Target, a lysozyme inhibitor LprI family protein from Nostocales: MNVCTQLSYQNADQKLNQVYQQLLPKLEKSRRQKLIFAQQAWIKFRDTSCEFEKSRYEQGSIVATVYLTCLEKTTKQRTQQLQEYLKPDP
Starting antibody Fv, with heavy chain residues marked H:, light chain residues marked L:, and each chain numbered sequentially: VH: EVQLVESGAEVKKPGSSVKVSCKASGGNFGNYAYSWVRQAPGQGLEWMGGIVPLDDKTNYAQKFQGRVTITADRSTSTVYMELSGLRSEDTAVYYCARSGDFFLFTHLDLWGRGTLVTVSS VL: QSVLTQPPSASGTPGQRVTISCSGSSSNIGSYGVYWYQQLPGTAPKLLIYRGIIRPSGVPDRFSGSKSGTSASLAISGLRSEDEADYYCATWDDSTSSTVFGGGTKLTVL

Co-folded model of the target and the binder:
């Protein structure tokens, strides 16, 4: 398993948490609750989706690399989605 | 460096209540989720509930519904757990823990040292 | 009873590989990544594995996690005497909206 792949995911995870920390305080309470529910659903989607991706492989270090790459990719995509909410209105 | 420091050990009588505090250091307090987990002597870990301080959103394990109250004070970066109607079975070490997953209370990446609550007559 | 099932004990000799199982259901291990905690005698639990396979900084690479269906496993290769501890699996459970722990496994190093 590649230590660099784990670090790449951890960095993506940290960035997501930073964007989330910027966004949540800006929202009214009812909207914060809706975002929290959406993130909970997204965590389930991430975890089940990455299990699906990894199921193409049965054994070996490739399984961990595929899983971590999937976690990183989905996390970066979610970060981009949340960053759109931080943009000011045109 | 982030640390969690629980209040000191307590001895309580049956039927009373206990309120344990957990002070977080290192910033970003309100944006994390926090859990309370207890461990009776010789027993396993038992999740009691948790809170997201920014929203005051709480979740409680069914076993503790109606007896446990978890609150947060963002101005002091402190989470509290109050357990009422104490019984001898509530004798345990009570831990606070921080979740790395802000939305679920499972990624407990930072733990306090725990505080012993003893319930005896 | 614990929602997640672990063997109550496990043992091995130094240098061996030992595994600790954790069985759950579709509402927990089947839906979410699994977390492993190590508890040394007299200390607070410590996160050992998160999201099934990731080791926090400072955790030796001889610790590894895996998951299949509704079951998970912690493997410890190159067993050492300092690995003698209690090990707990945990995850989120949709049916109770709670964090659930296994009952714990006491690992003895002979």
């Amino acid at each position: 398993m590649n230590v660099c792949t784990q670090l790449s995911y951890q960095n993506a995870d940290q960035k997501l948490n930073q964007v989330y920390q910027q966004l949540l305080p800006k929202l009214e309470k009812s909207r914060r609750q809706k975002l929290i529910f959406a993130q909970q659903a997204w965590i389930k989607f991430r975890d089940t989706s990455c299990e699906f991706e990894k199921s193409r492989y049965e054994q070996g270090s490739i399984v961990a690399t595929v899983y971590l790459t999937c976690l990183e990719k989905t996390t970066k995509q979610r970060t981009q989605q949340l960053q759109e909410y931080l943009k000011p209105d045109p | 460096e982030v640390q969690l420091v629980e209040s000191g050990a307590e001895v309580k009588k049956p039927g009373s209540s206990v309120k344990v505090s957990c002070k977080a250091s290192g910033g970003n307090f309100g944006n994390y989720a926090y859990s309370w987990v207890r461990q009776a002597p010789g027993q396993g870990l038992e999740w009691m509930g948790g809170i997201v301080p920014l929203d005051d959103k709480t979740n409680y394990a069914q076993k503790f519904q109606g007896r446990v109250t978890i609150t947060a004070d963002r101005s002091t970066s402190t989470v509290y757990m109050e357990l009422s109607g104490l019984r001898s079975e509530d004798t345990a070490v009570y831990y606070c823990a921080r979740s790395g997953d802000f939305f679920l209370f499972t990624h407990l990446d930072l733990w306090g040292r725990g505080t012993l609550v003893t319930v005896s007559s | 009873q614990s929602v997640l099932t672990q063997p109550p004990s496990a043992s091995g000799t130094p240098g061996q590989r030992v595994t600790i199982s954790c069985s759950g259901s579709s509402s927990n291990i089947g839906s979410y990544g699994v977390y492993w905690y190590q508890q040394l005698p007299g200390t607070a639990p410590k996160l050992l594995i998160y999201r099934g396979i990731i080791r926090p900084s400072g955790v030796p690479d001889r610790f590894s996690g895996s998951k299949s269906g509704t079951s998970a496993s912690l493997a410890i290769s190159g067993l050492r005497s300092e690995d003698e501890a209690d090990y707990y699996c945990a995850t989120w459970d949709d049916s109770t909206s709670s964090t659930v722990f296994g009952g714990g496994t006491k690992l003895t190093v002979l």
All structures and binding effects described here come from computation alone, and none has been measured.

The first variant carried one swap in CDR-H3, H:leucine 104 to serine. Predicted binding was strongly reduced, and the template stayed as it was. H:Leu104 had packed against target Gln40 and Ile43, whereas the serine held no lasting contact. A salt bridge from H:Asp55 to target Arg32 and the packing of L:Ser31 on target Lys44 were also lost. Serine is probably too small and polar to replace leucine beside an isoleucine.

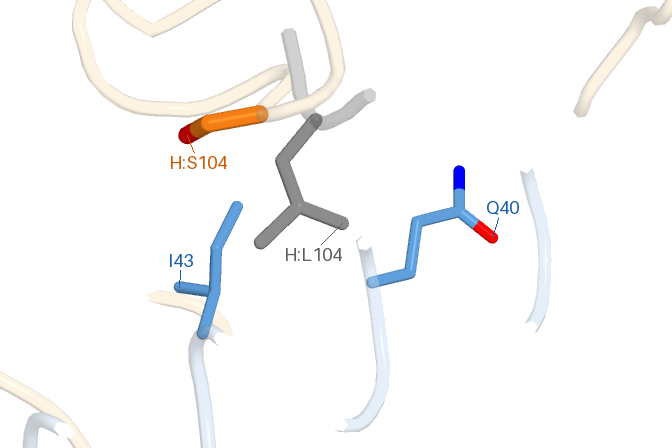
H:leucine 104 to serine, with target Gln40 and Ile43; the old side chain is gray, the new one orange and the target's residues blue. These views use one predicted model apiece and draw its polar contacts as dashes; the discussion ignores those that don't recur across predictions.

The next variant had a single swap in CDR-H2, H:valine 52 to isoleucine. Predicted binding was improved, and isoleucine 52 entered the template. The valine had made no steady contact with the target; the isoleucine packed on target Ile36. The likely reason is size, since the slightly larger hydrophobic side chain could reach a hydrophobic neighbor.

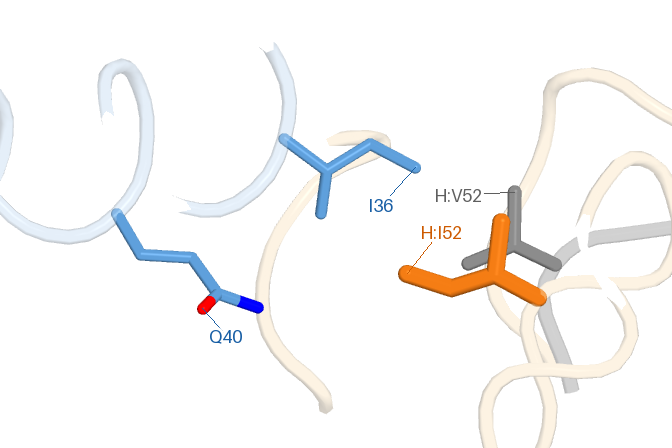
H:valine 52 to isoleucine, with target Ile36 and Gln40.

Two CDR-H3 swaps were then combined, H:phenylalanine 102 to valine and H:leucine 104 to aspartate. The pair was disfavored by the calculation and was not kept. H:Phe102 had packed on target Asn17, Tyr20 and Gln21, and the valine kept only the last two. The aspartate made none of the leucine's contacts with Gln40 and Ile43, and the backbone hydrogen bond from H:Phe103 to Gln40 disappeared. Lost hydrophobic bulk may explain the result, but the two swaps cannot be separated.

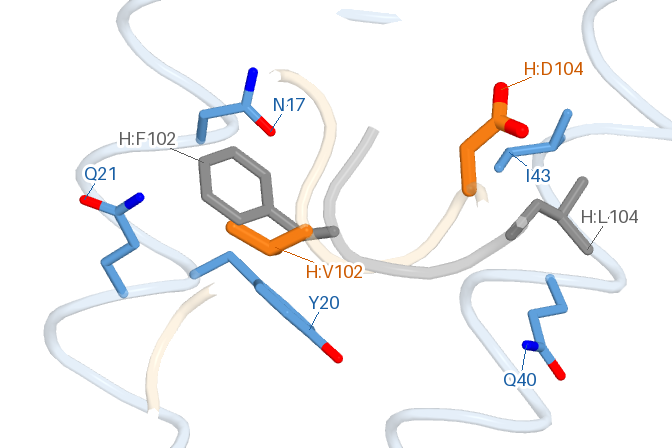
H:phenylalanine 102 to valine and H:leucine 104 to aspartate, with target Asn17, Tyr20, Gln21, Gln40 and Ile43.

In CDR-L2, L:isoleucine 54 was changed to valine. Predicted binding was about unchanged, and the template kept isoleucine. Both side chains packed on target Gln6 and Tyr9; the valine exchanged Leu68 for Gln10, and L:Arg55 gained a backbone hydrogen bond to Gln10. The two residues are similar in size and character, which probably accounts for the small effect.

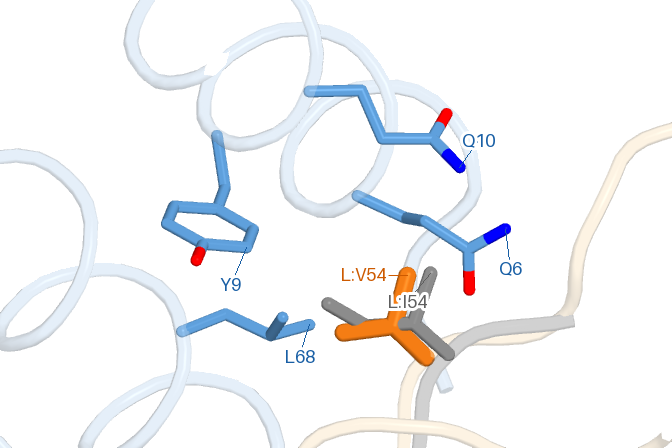
L:isoleucine 54 to valine, with target Gln6, Tyr9, Gln10 and Leu68.

A lone CDR-H2 swap followed, H:leucine 54 to methionine. It left predicted affinity about the same, and leucine was retained. Leucine packed on target Leu24 and Arg32 and made a backbone hydrogen bond to Arg32. Methionine preserved all of this and added packing on Pro25. Either flexible hydrophobic side chain seems to suit this patch.

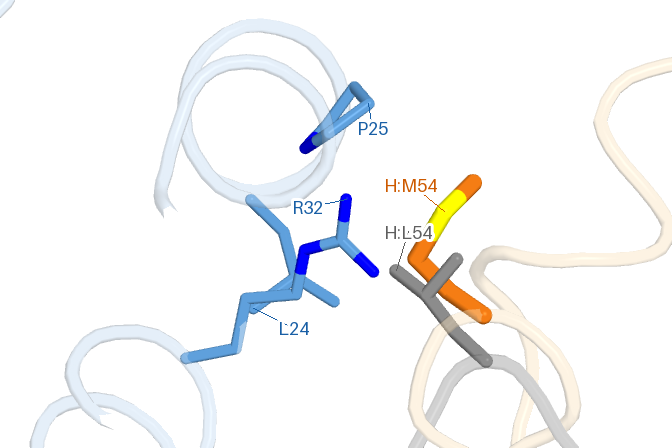
H:leucine 54 to methionine, with target Leu24, Pro25 and Arg32.

The following variant joined H:asparagine 31 to proline, in CDR-H1, with H:phenylalanine 103 to tyrosine, in CDR-H3. Its predicted affinity was higher, so both swaps entered the template. The asparagine had only grazed target Gln21, Leu24 and Pro25, while the proline packed on Gln21. The tyrosine kept the phenylalanine's packing on Tyr20, Gln39 and Ile43 and its backbone hydrogen bond to Gln40, and added a hydrogen bond to Gln39. An aromatic ring with a polar group plausibly fits this mixed surface, although the share due to each swap is unknown.

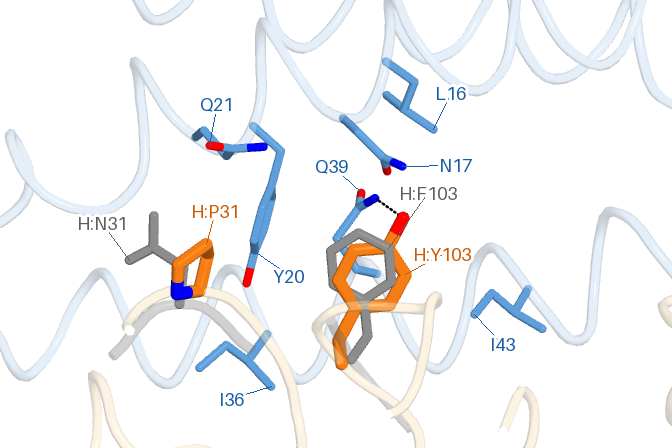
H:phenylalanine 103 to tyrosine and H:asparagine 31 to proline, with target Leu16, Asn17, Tyr20, Gln21, Ile36, Gln39 and Ile43.

H:proline 31 to histidine was next paired with H:phenylalanine 102 to threonine. Predicted binding was reduced, and neither swap was adopted. Histidine still packed on target Gln21, but threonine held only Tyr20 of the phenylalanine's three partners. H:Tyr103 exchanged its hydrogen bond to Gln39 for one to Asn17, while H:Lys57 gained packing on Ile36 and L:Ile53 on Met1. The smaller, more polar residue 102 is a reasonable suspect, not an isolated cause.

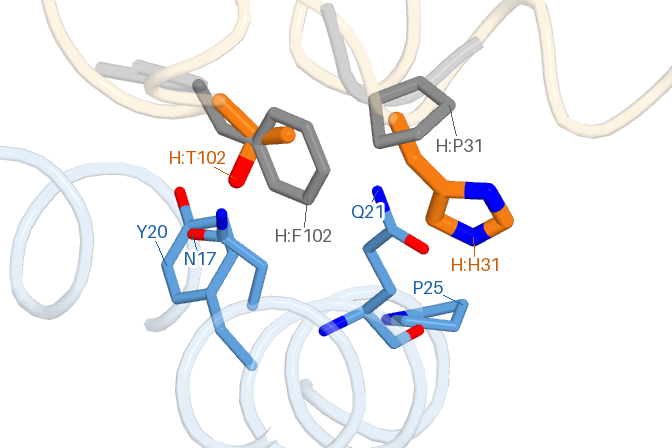
H:phenylalanine 102 to threonine and H:proline 31 to histidine, with target Asn17, Tyr20, Gln21 and Pro25.

Another CDR-H3 pair was H:aspartate 101 to asparagine with H:phenylalanine 102 to alanine. The calculation strongly disfavored it, and the template did not change. Residue 101 made only slight contact before and after. Alanine 102 merely grazed target Asn17 and Tyr20 and lost Gln21. Hydrogen bonds from H:Asn28 to Gln21 and from H:Tyr103 to Gln39 vanished, as did the salt bridge between L:Arg51 and Asp13. Removing the large ring probably contributed, though the pair was tested only together.

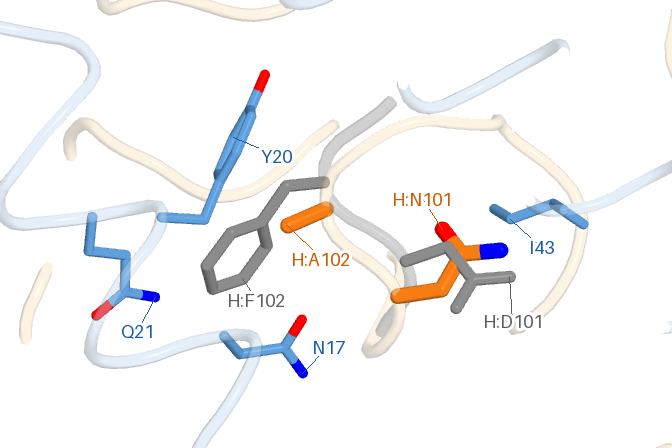
H:phenylalanine 102 to alanine and H:aspartate 101 to asparagine, with target Asn17, Tyr20, Gln21 and Ile43.

On the light chain, L:serine 31 to glycine, in CDR-L1, was combined with L:tyrosine 50 to arginine, in the framework. Predicted affinity was much lower, and both swaps were dropped. Position 31 touched target Lys44, Asp47 and Thr48 only lightly in either form. L:Tyr50 had hydrogen-bonded to Gln10; the arginine instead formed a salt bridge with Asp13. L:Arg51 lost its own bridge to Asp13 and its packing on Tyr9, gaining a bridge to Asp47, and H:Asn28 lost its hydrogen bond to Gln21. A second positive charge may have disturbed L:Arg51, but these contacts do not fully explain so large a drop.

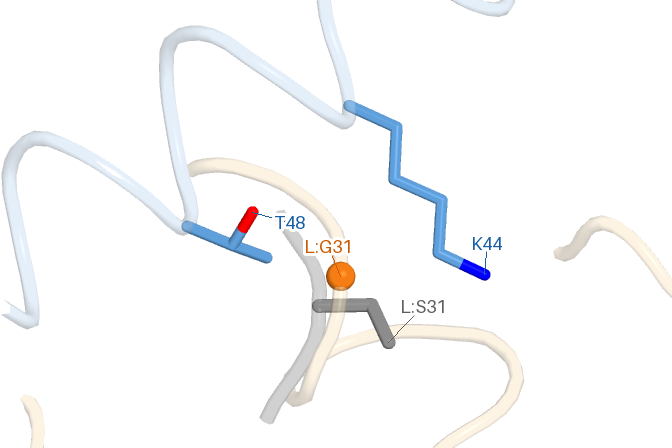
L:serine 31 to glycine, with target Lys44 and Thr48.

H:leucine 54 to methionine then returned, this time with H:tyrosine 103 to leucine. Predicted binding was reduced, and the template stood. Methionine packed on target Leu24, Pro25 and Arg32. Leucine 103 retained packing on Tyr20, Gln39 and Ile43 and the backbone hydrogen bond to Gln40, but not the tyrosine's hydrogen bond to Gln39. Since methionine 54 alone had changed little in an earlier template, the missing polar group at 103 is the likelier reason.

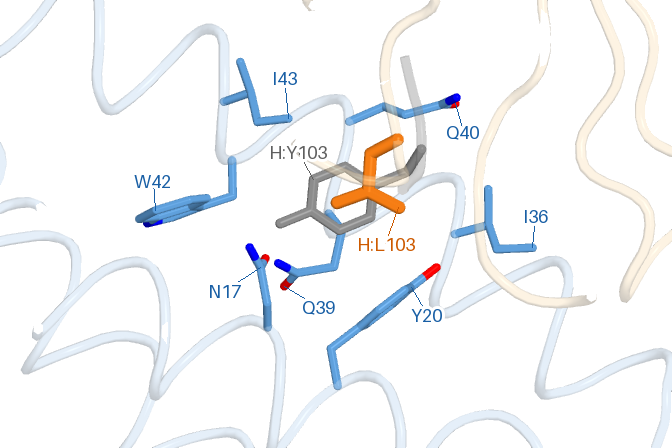
H:tyrosine 103 to leucine, with target Asn17, Tyr20, Ile36, Gln39, Gln40, Trp42 and Ile43.

The next variant paired H:asparagine 28 to leucine, in CDR-H1, with L:aspartate 94 to tyrosine, in CDR-L3. It was disfavored by the calculation and set aside. Asparagine's hydrogen bond to target Gln21 gave way to leucine packing on the same residue, and aspartate's salt bridge with Lys44 gave way to tyrosine packing. Both swaps exchanged a polar or charged interaction for simple contact, a plausible joint cause.

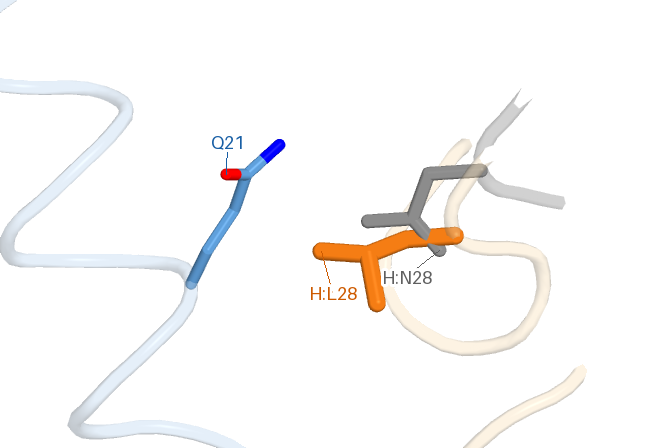
H:asparagine 28 to leucine, with target Gln21.

Two light-chain glycines were replaced together, L:glycine 33 to alanine in CDR-L1 and L:glycine 52 to asparagine in CDR-L2. Predicted binding was improved, and both swaps joined the template. Alanine preserved the backbone hydrogen bond to target Asp47. Glycine 52 had made no steady contact, whereas asparagine hydrogen-bonded to Glu51 and Tyr67. Elsewhere, H:Asp56 gained a salt bridge with Lys29, while H:Leu104 lost its packing on Gln40. The new polar side chain is a likely contributor, but the pair was not split.

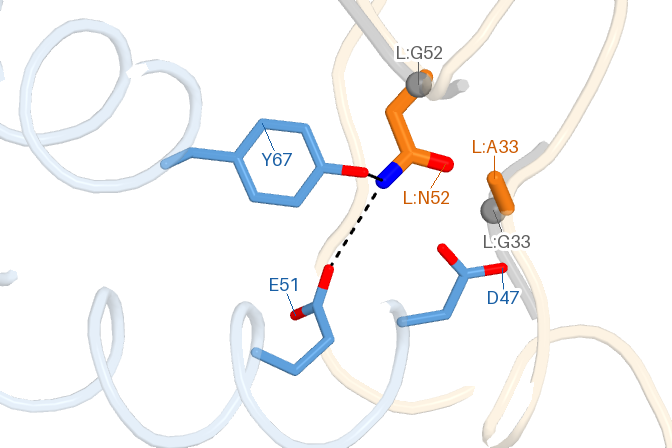
L:glycine 33 to alanine and L:glycine 52 to asparagine, with target Asp47, Glu51 and Tyr67.

H:phenylalanine 102 to tyrosine was tried alongside H:tyrosine 103 to leucine. Predicted affinity was lower, and the template was left alone. Tyrosine 102 packed on target Asn17 and Tyr20 but no longer on Gln21. Leucine 103 added Ile36 to its packing, yet again lacked the hydrogen bond to Gln39. The salt bridge from H:Asp56 to Lys29 was lost too. The missing polar group at 103 may matter here as well, leaving tyrosine 102 hard to judge.

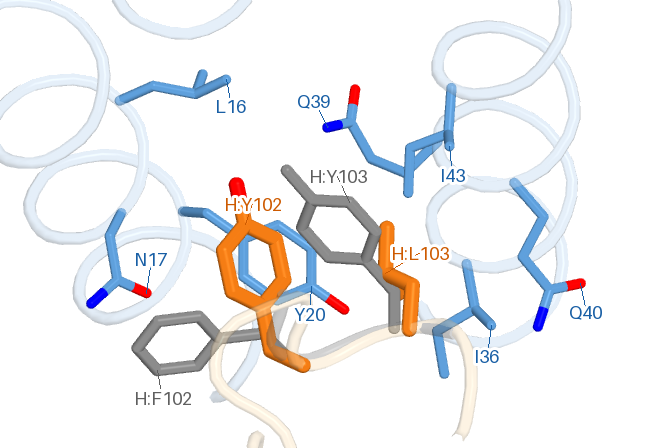
H:tyrosine 103 to leucine and H:phenylalanine 102 to tyrosine, with target Leu16, Asn17, Tyr20, Ile36, Gln39, Gln40 and Ile43.

H:proline 31 to methionine and H:leucine 54 to phenylalanine came next. Together they left predicted binding about unchanged, and neither was kept. Methionine extended the packing on target Gln21 to Leu24 and Pro25. Phenylalanine still covered Leu24, Pro25 and Arg32 but lost the backbone hydrogen bond to Arg32. These gains and losses may have offset each other.

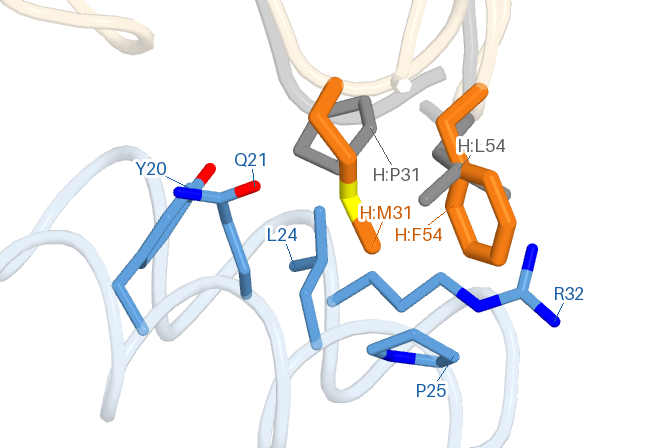
H:leucine 54 to phenylalanine and H:proline 31 to methionine, with target Tyr20, Gln21, Leu24, Pro25 and Arg32.

A further variant combined H:tyrosine 103 to serine with L:asparagine 52 to glycine. Predicted binding was reduced, and the template remained in place. Serine kept packing on target Gln39 and the backbone hydrogen bond to Gln40, but lost Tyr20, Ile43 and the hydrogen bond to Gln39. Glycine 52 gave up the hydrogen bonds to Glu51 and Tyr67. Both side chains shrank, so the loss probably reflects missing contacts without showing which counted more.

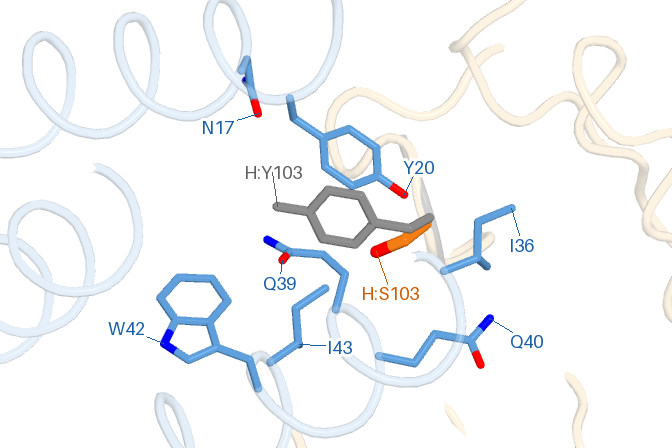
H:tyrosine 103 to serine, with target Asn17, Tyr20, Ile36, Gln39, Gln40, Trp42 and Ile43.

H:leucine 104 to threonine was joined by L:alanine 33 to methionine. The calculation put predicted affinity much lower, and both were rejected. Threonine only brushed target Ile43, on which leucine had packed. Methionine packed on Asp47 and Tyr67 but lost the backbone hydrogen bond to Asp47, and neighboring light-chain contacts with Ile43, Leu68 and Leu71 fell away. Methionine's bulk may have disturbed that loop, while threonine offered less hydrophobic surface; their shares are unresolved.

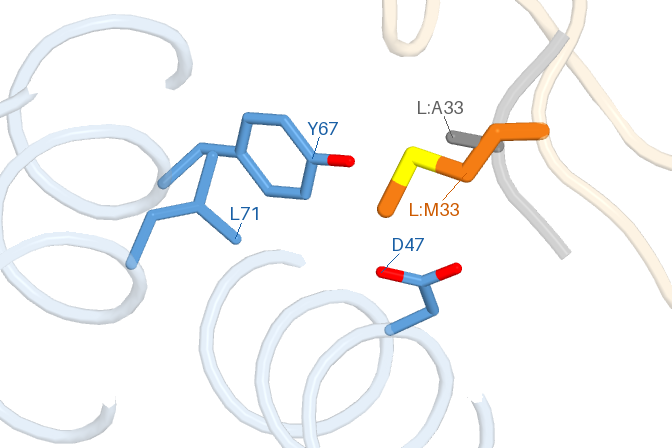
L:alanine 33 to methionine, with target Asp47, Tyr67 and Leu71.

The last variant held H:leucine 54 to phenylalanine and H:phenylalanine 102 to methionine. Predicted binding was about unchanged, and the template was not altered. Phenylalanine 54 reproduced leucine's packing and backbone hydrogen bond, and methionine 102 still packed on target Asn17, Tyr20 and Gln21. Similar hydrophobic reach probably explains the tolerance.

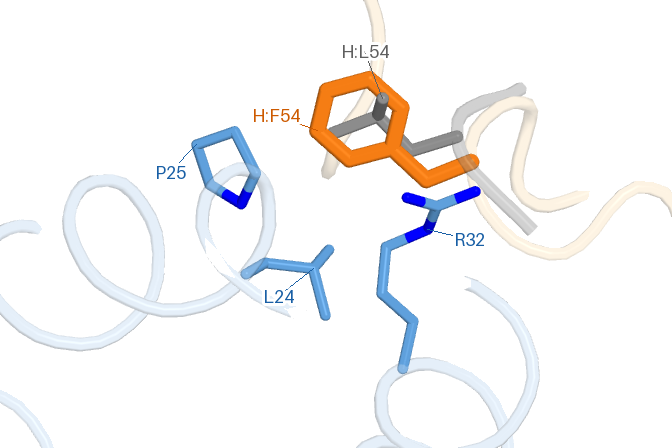
H:leucine 54 to phenylalanine, with target Leu24, Pro25 and Arg32.

The overall best was therefore the template formed when the two light-chain glycines were replaced. It carries H:Pro31, H:Ile52, H:Tyr103, L:Ala33 and L:Asn52, and its predicted binding is far better than the starting design's.
Final Fv: VH: EVQLVESGAEVKKPGSSVKVSCKASGGNFGPYAYSWVRQAPGQGLEWMGGIIPLDDKTNYAQKFQGRVTITADRSTSTVYMELSGLRSEDTAVYYCARSGDFYLFTHLDLWGRGTLVTVSS VL: QSVLTQPPSASGTPGQRVTISCSGSSSNIGSYAVYWYQQLPGTAPKLLIYRNIIRPSGVPDRFSGSKSGTSASLAISGLRSEDEADYYCATWDDSTSSTVFGGGTKLTVL

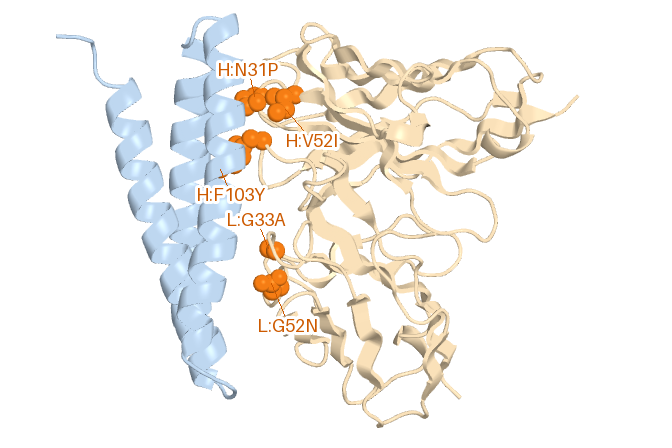
The whole final complex, with the target pale blue, the binder pale orange and the side chains that differ from the start shown as orange spheres.

The predictions favor a hydrophobic heavy-chain center flanked by polar and charged contacts. H:104 wants leucine against target Ile43: serine alone was strongly disfavored, and aspartate and threonine fared poorly in pairs. H:102 favors a large hydrophobic side chain over Asn17, Tyr20 and Gln21; methionine was tolerated, while valine, threonine and alanine appeared only in weaker pairs. H:103 seems best as tyrosine, which combines packing with a hydrogen bond to Gln39, though its swaps were never tested alone. H:52 gains from isoleucine near Ile36, the clearest single improvement. H:54 accepts leucine, methionine or phenylalanine, and H:31 appears permissive.

On the light chain, asparagine at 52 and a small residue at 33 are favored, with the doubt that they arrived together. Isoleucine or valine serves at 54. It seems prudent to keep H:Asn28 facing Gln21, L:Asp94 facing Lys44, and L:Tyr50 beside L:Arg51, which pairs with Asp13. The main things to avoid are small or polar residues in the center of CDR-H3, and trading matched polar or charged contacts for plain packing.